# A nanobody against a Sphingomonadales glutathione S-transferase

The starting design is a nanobody that rests its CDR2 and CDR3 loops on a mostly helical surface of glutathione S-transferase from Sphingomonadales. All structures and outcomes here are computed, and none has been tested experimentally.

Target: MTHHLKLFHAYTACTRVTLTALEHVGAVYDDELLDMARGEHRAPEFLAVNSQGKVPSLLVDGALLTENGAILRWLDSEYPKAGLFPRTVSDIEYARQTGDLFWLSSGWHPYARAVKVPSLWTTGDIAPVRERGTQLVTGVVRQLEQRLAGQDWWYGSDWSIIDTYLWWACVNAEIGGFDLSAFGGIADWRARNEAHPSLVRALAREQAALQRKRSEYA

Starting design: AVQLQASGGGFVQPGGSLRLSCAASGFTDNNYADNWFRQAPGKEREFVSEILPVGTFPYYADSVKGRFTISRDNSKNTVYLQMNSLRAEDTATYYCAKIRIDGDSDGNHDYWGQGTQVTVSS

The predicted pose of the binder on its target:
């Protein structure tokens, strides 16, 4: 039984992780890119979909599901053979994987945001916010380096959607000016992510949607 | 004052090469994607290539993939389009642009350079 899926997403946003998951599981879905620079996420028509005006917003047969962590877990349950997460043999292993999703949303993402868009955190001087964000991102990227010592992926020898989410957080900070090249211990892992077929397809889907949106303005 | 200056166009034979440059000044943050577009007479403007800040994730229209390379010299704040194996259908005015990535309050907008002409003819 397949669902009617529609994803609202935005260019360079954490919806890159959502798109990768949808591509990886082989879902059939519609997508709508919101132009954040023109405020489409705050427009009445989108606020009727999600009153918080945020992406990702996934409609599952018309019912709204939000937050990457929730969406990724739902997709894993609906497409269990796709392997979005490693199979667990215990409740505590499952809980640890869920904890990593929370860490990405509560730590990695806000730290990268402080680098990329420090004005979201202050109405005053942005330089100290960016500096602190850089320190925080440095800390978590070093933890990633340590985790990857001796293994290809976050959970070991096999890719999971967690690697895409970590990759997105790193690149999101880099777009904001963080020097990711200073961390040689993640270079091979970054290249493996960027060559991953599901991420390649997700970025192509995002780009196609972006070009359609931009042609409306040309 | 924000400025984008495109240059490097010219006349070239089929199979030849050109390198376009787009020098930027006056920008205070990195929240723009660098783009090349082109427009031939009587046709709509079309996407050619894009690269994200600090020179990441180059992307190309299918018609130019494998022949064109977008790159960025961050020290010069300049974006390049290396055009190889040029064909008659590549004849167009080429425009560079900085397209805003993030939502922000009032004052966000895209910036466009003046065009530079590329003519591919035998």

Numbering runs sequentially along each chain, without an antibody scheme. CDR2 covers the target's Trp167, Val171, Glu174 and Ile175, while CDR3 reaches its Ala37 and Arg38. Both loops meet target Tyr11 and Arg214. Each round is compared with the parent sequence, the best design so far, and mutations always refer to the binder.

## The CDR3 tip and the CDR2 surface

Round 1. Binder Asp104, in CDR3, has no steady partner on the target. What does Asp104Glu do?

Prediction: It ranks better and becomes the parent sequence. Glutamate forms a salt bridge with target Arg113 and lies against Val117 and Leu120, probably because its extra methylene brings them within reach.

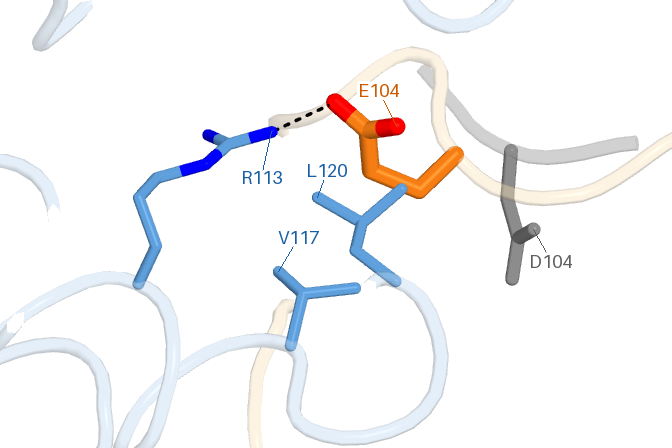
Asp104Glu beside target Arg113, Val117 and Leu120, with the old side chain gray, the new one orange and target residues blue. Only one of the repeated predictions is pictured each time, with dashes for its possible hydrogen bonds; the text goes by what most predictions agree on, which may be fewer bonds.

Round 2. In CDR2, Val54 rests on target Glu174, which binder Thr56 only grazes. How does Val54Phe + Thr56Val fare?

Prediction: The pair brings a gain and is kept. Phenylalanine covers target Ile175, Gly176 and Gly177, and the new valine meets Glu174 and Ile175. Glycines leave backbone accessible, which may suit a flat ring, although this round cannot separate the mutations.

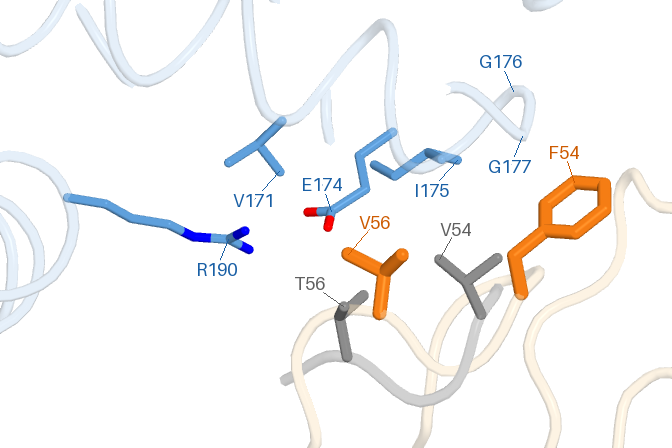
Val54Phe + Thr56Val beside target Glu174, Ile175, Gly176 and Gly177.

Round 3. Binder Glu50 lies against target Tyr11, hydrogen-bonds to it and forms a salt bridge with Arg214. What follows from Glu50Ile?

Prediction: The ranking is about level, and the parent sequence stays. Isoleucine still contacts target Tyr11, while binder Phe37 and Asp110 engage target Arg214, perhaps offsetting the lost polar bonds.

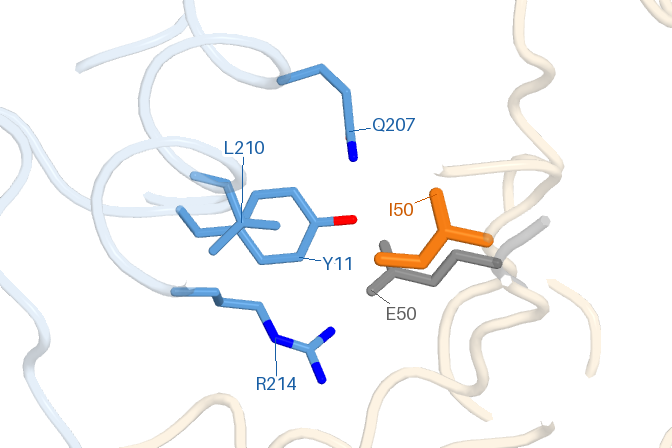
Glu50Ile among target Tyr11, Gln207, Leu210 and Arg214.

Round 4. Binder Pro53 sits against target Ile175. What is the effect of Pro53Trp?

Prediction: The variant ranks far worse and is dropped. It cannot be placed reliably on the target, so its contacts are unknown. Tryptophan may be too bulky, or the loop may need proline's rigidity.

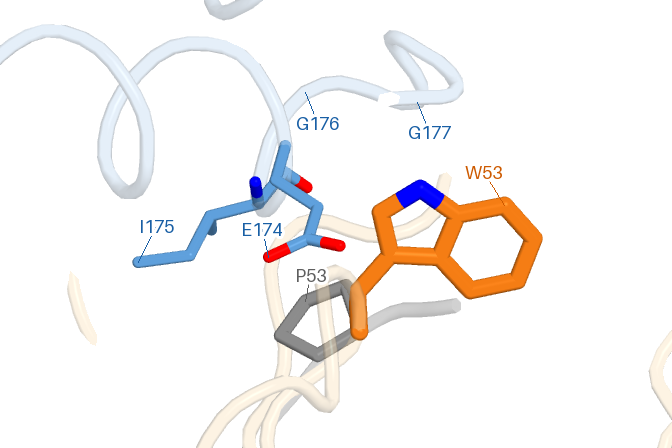
Pro53Trp laid onto the parent sequence's pose, near target Glu174 to Gly177.

Round 5. Binder Phe54 spans target Ile175, Gly176 and Gly177. How does Phe54Leu compare?

Prediction: Predicted affinity is lower, so phenylalanine stays. Leucine only brushes target Glu174 and Gly177, suggesting that a branched side chain covers this patch less well than a ring.

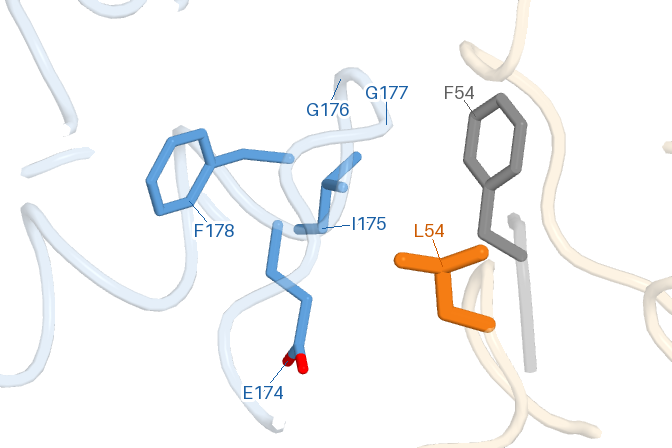
Phe54Leu beside target Glu174 to Phe178.

Round 6. Binder Pro53 touches target Ile175, while Asn108 in CDR3 has no lasting contact. What about Pro53Trp + Asn108Ser?

Prediction: A large predicted loss rules out the pair. Again no dependable pose emerges. Tryptophan alone does the same, making it the likely cause and leaving serine's effect unknown.

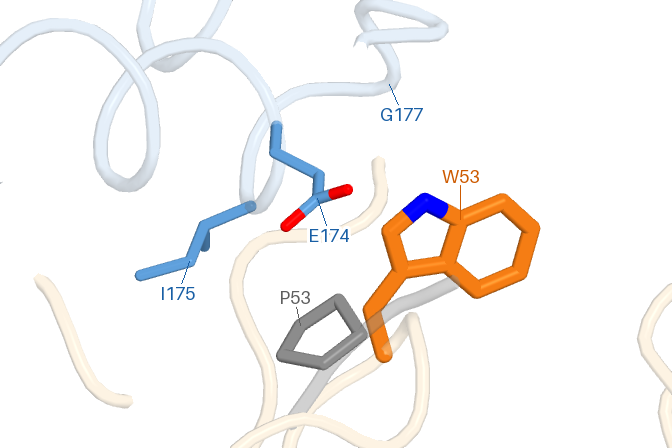
Pro53Trp near target Glu174, Ile175 and Gly177.

## The CDR3 base and the target's Ile175 patch

Round 7. Binder Asp110 forms a salt bridge with target Arg38. What happens with Asp110Val?

Prediction: The mutation is expected to help and is carried forward. Valine and binder Ile99 both settle against target Tyr217, and framework Phe37 meets target Arg214. Nonpolar packing around the tyrosine seems worth more than the salt bridge.

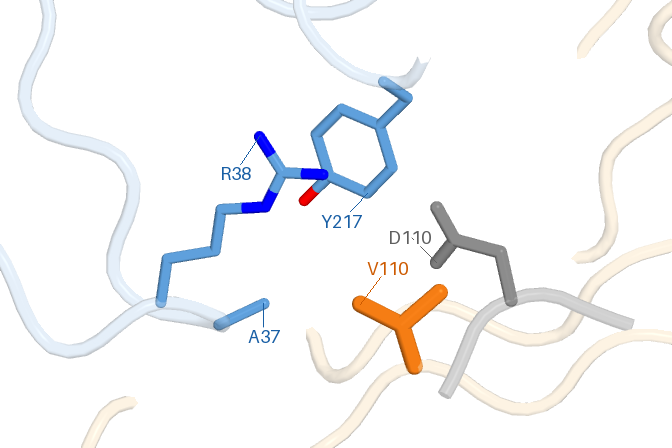
Asp110Val with target Ala37, Arg38 and Tyr217.

Round 8. Binder Pro53 and His109 contact target Ile175 and Ala37, respectively. Where does Pro53Arg + His109Pro rank?

Prediction: It ranks worse and is set aside. Both contacts persist, and arginine adds hydrogen bonds to the backbone of target Lys116 and Ile175. However, binder Glu104 loses its salt bridge and Leu52 leaves target Thr12. Removing one proline or adding the other may reshape a loop.

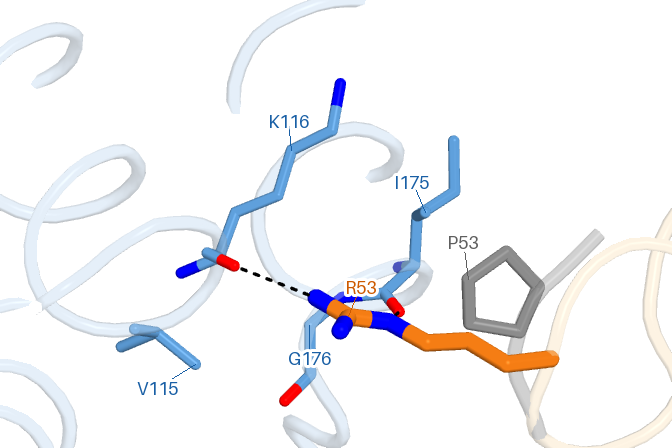
Pro53Arg among target Val115, Lys116, Ile175 and Gly176.

Round 9. Binder Val110 leans on target Tyr217. What does Val110Lys change?

Prediction: It is expected to hurt, and valine remains. Lysine merely skims target Arg214, and binder Ile99 also loses target Tyr217. As with aspartate, a charged side chain appears unable to support this packing.

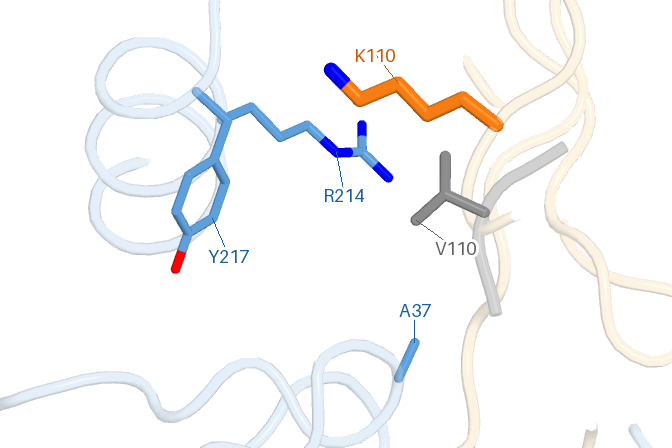
Val110Lys with target Ala37, Arg214 and Tyr217.

Round 10. Binder Val56 lies against target Glu174 and Ile175. How does Val56Ser do?

Prediction: Predicted affinity is essentially unchanged, and the parent sequence stands. Serine makes no steady contact, though the binder picks up others elsewhere. Valine's packing thus looks dispensable, hinting that binder Phe54 matters more in round 2.

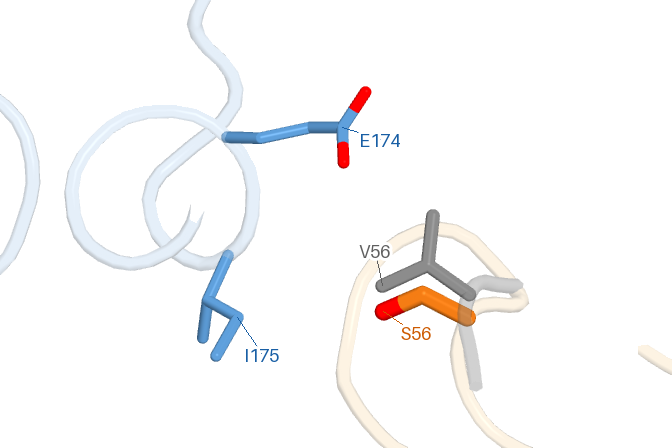
Val56Ser beside target Glu174 and Ile175.

## The middle of CDR3 and the length of CDR2

Round 11. Binder Asp102 grazes target Met36 and Val117. Binder Glu104 pairs with target Arg113 and touches Val117 and Leu120. What comes of Asp102Ile + Glu104Asp?

Prediction: Together they rank better, giving a new parent sequence. The pose shifts, with isoleucine against target Lys116 and Val117 and the restored aspartate bridging to Arg42. The preferred acid may depend on the pose, but neither mutation can be credited alone.

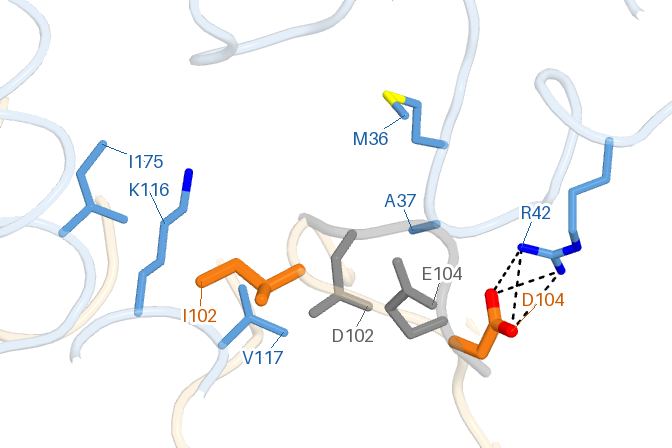
Asp102Ile + Glu104Asp, with the old binder laid onto the new pose, near target Arg42, Lys116 and Val117.

Round 12. Binder Pro53 still rests on target Ile175. What does Pro53Ile do?

Prediction: The result is a predicted loss, so proline stays. Isoleucine keeps that contact, but the pose moves and binder Phe54 leaves target Ile175 and Gly176. Proline plausibly shapes the loop to position the neighboring ring.

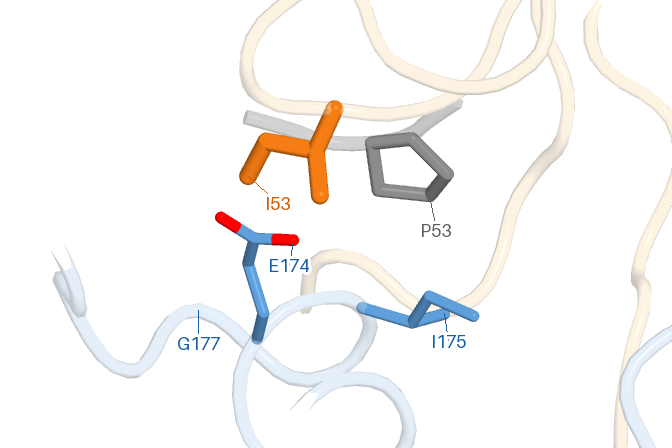
Pro53Ile near target Glu174, Ile175 and Gly177.

Round 13. Binder Glu50 retains its bonds to target Tyr11 and Arg214. How does Glu50Val fare?

Prediction: Predicted affinity is far lower, and glutamate is retained. Valine scarcely reaches target Tyr11 and Gln207. Isoleucine also lacks the polar bonds yet is tolerated in round 3, perhaps because it is long enough to pack against the tyrosine. The parent sequence has also changed since then.

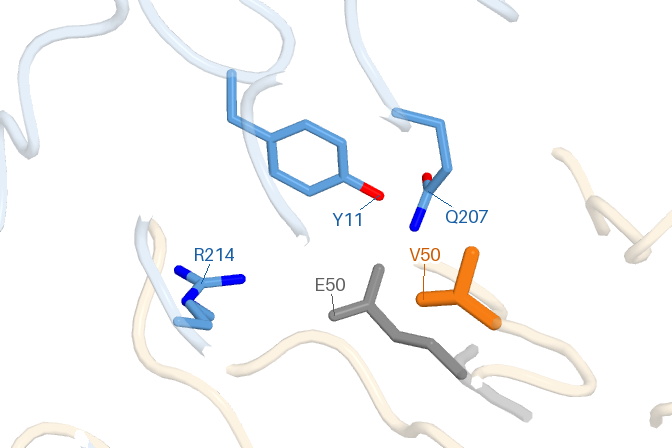
Glu50Val among target Tyr11, Gln207 and Arg214.

Round 14. Binder Ile102 presses against target Lys116 and Val117. What follows from Ile102Val?

Prediction: This ranks better and is adopted. Valine touches target Met36, Ala37, Lys116 and Val117 only lightly. Binder His109 gains contact with target Tyr217 and loses a hydrogen bond to the backbone of Ala37. These contacts do not clearly explain the gain.

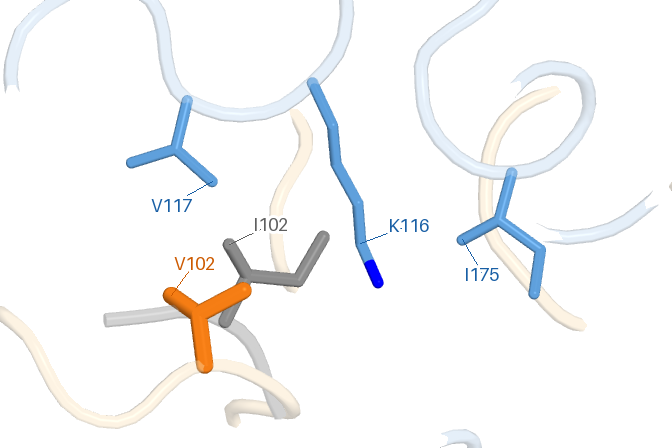
Ile102Val beside target Lys116, Val117 and Ile175.

Round 15. Binder Val56 still contacts target Glu174 and Ile175. What is the effect of Val56Pro?

Prediction: Proline is expected to hurt and is not kept. It just reaches target Glu194, while binder Leu52 and Pro53 both lose target Ile175. Since serine is tolerated here, a constrained backbone is a likelier cause than the loss of valine's contacts.

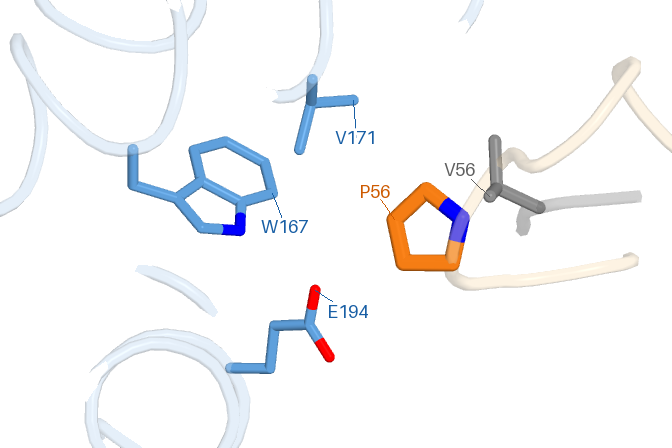
Val56Pro, with the old binder laid onto the new pose, near target Trp167, Val171 and Glu194.

## Around the target's Tyr11 and C-terminal helix

Round 16. Binder Ile99 lies against target Arg214 and Tyr217, and binder His109 against target Ala37, Arg38 and Tyr217. Where does Ile99Gln + His109Val rank?

Prediction: It ranks far worse and is discarded. No trustworthy pose is found. Either the polar glutamine or the missing histidine ring could disrupt packing around target Tyr217.

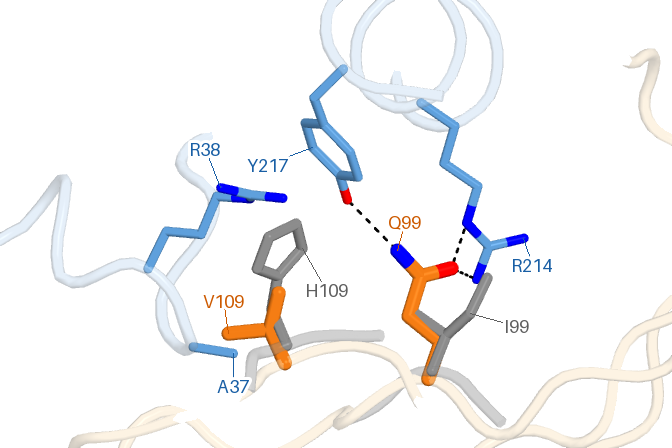
Ile99Gln + His109Val with target Ala37, Arg38, Arg214 and Tyr217.

Round 17. Binder Leu52 touches target Tyr11 and Ile175, and binder Tyr59 rests on target Gln207. What happens with Leu52Lys + Tyr59Arg?

Prediction: The predicted loss is large, and the parent sequence stays. The binder's placement becomes uncertain. Added positive charge may be poorly accommodated on these packed surfaces near target Arg214, but each mutation's share is unknown.

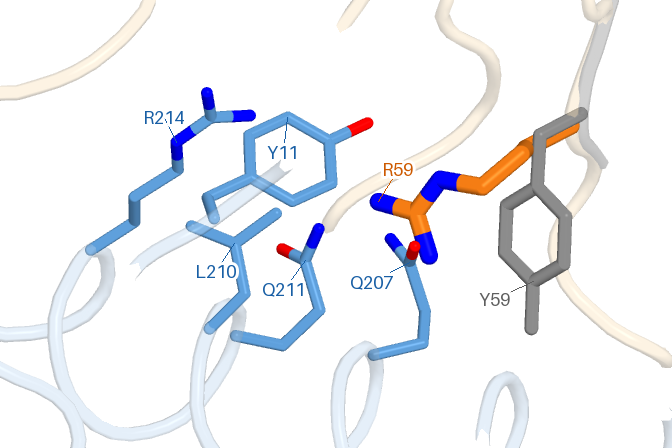
Tyr59Arg, with the variant laid onto the parent sequence's pose, near target Tyr11, Gln207, Gln211 and Arg214.

## What the target wants from a binder

The best design comes from round 14 and ranks far better than the start. It carries Val54Phe + Thr56Val + Asp102Val + Asp110Val, and its interface is modelled with confidence.

Final design: AVQLQASGGGFVQPGGSLRLSCAASGFTDNNYADNWFRQAPGKEREFVSEILPFGVFPYYADSVKGRFTISRDNSKNTVYLQMNSLRAEDTATYYCAKIRIVGDSDGNHVYWGQGTQVTVSS

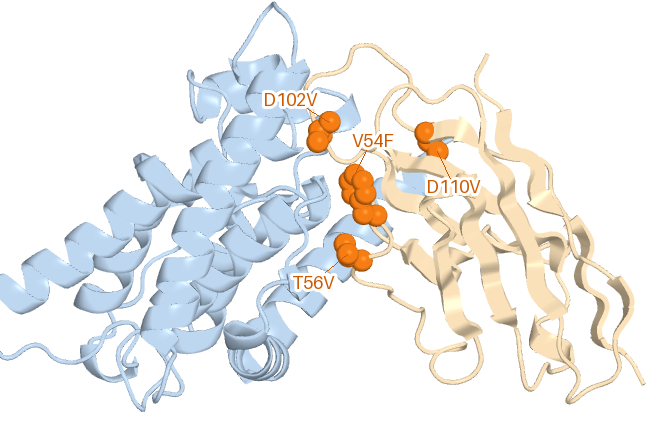
The final complex, with the target pale blue, the binder pale orange and side chains that differ from the start as orange spheres.

In CDR2, the predictions favor Leu52 and a rigid Pro53 against target Ile175, followed by an aromatic Phe54 over the target's Gly176 and Gly177. Binder position 50 seems to need enough length to reach target Tyr11, with glutamate also pairing with Arg214. Binder position 56 accepts valine or serine.

In CDR3, they favor nonpolar Ile99 and Val110, alongside His109, around target Tyr217, although only binder position 110 is tested alone. Valine is preferred to isoleucine at binder position 102, and an acid at 104 can find different target arginines as the pose changes.

The predictions argue against replacing binder Pro53, putting proline at 56, shortening 50 to valine or placing a charge at 110. Paired mutations also caution against positive charges at binder positions 52 and 59, and against disturbing 99 and 109 together.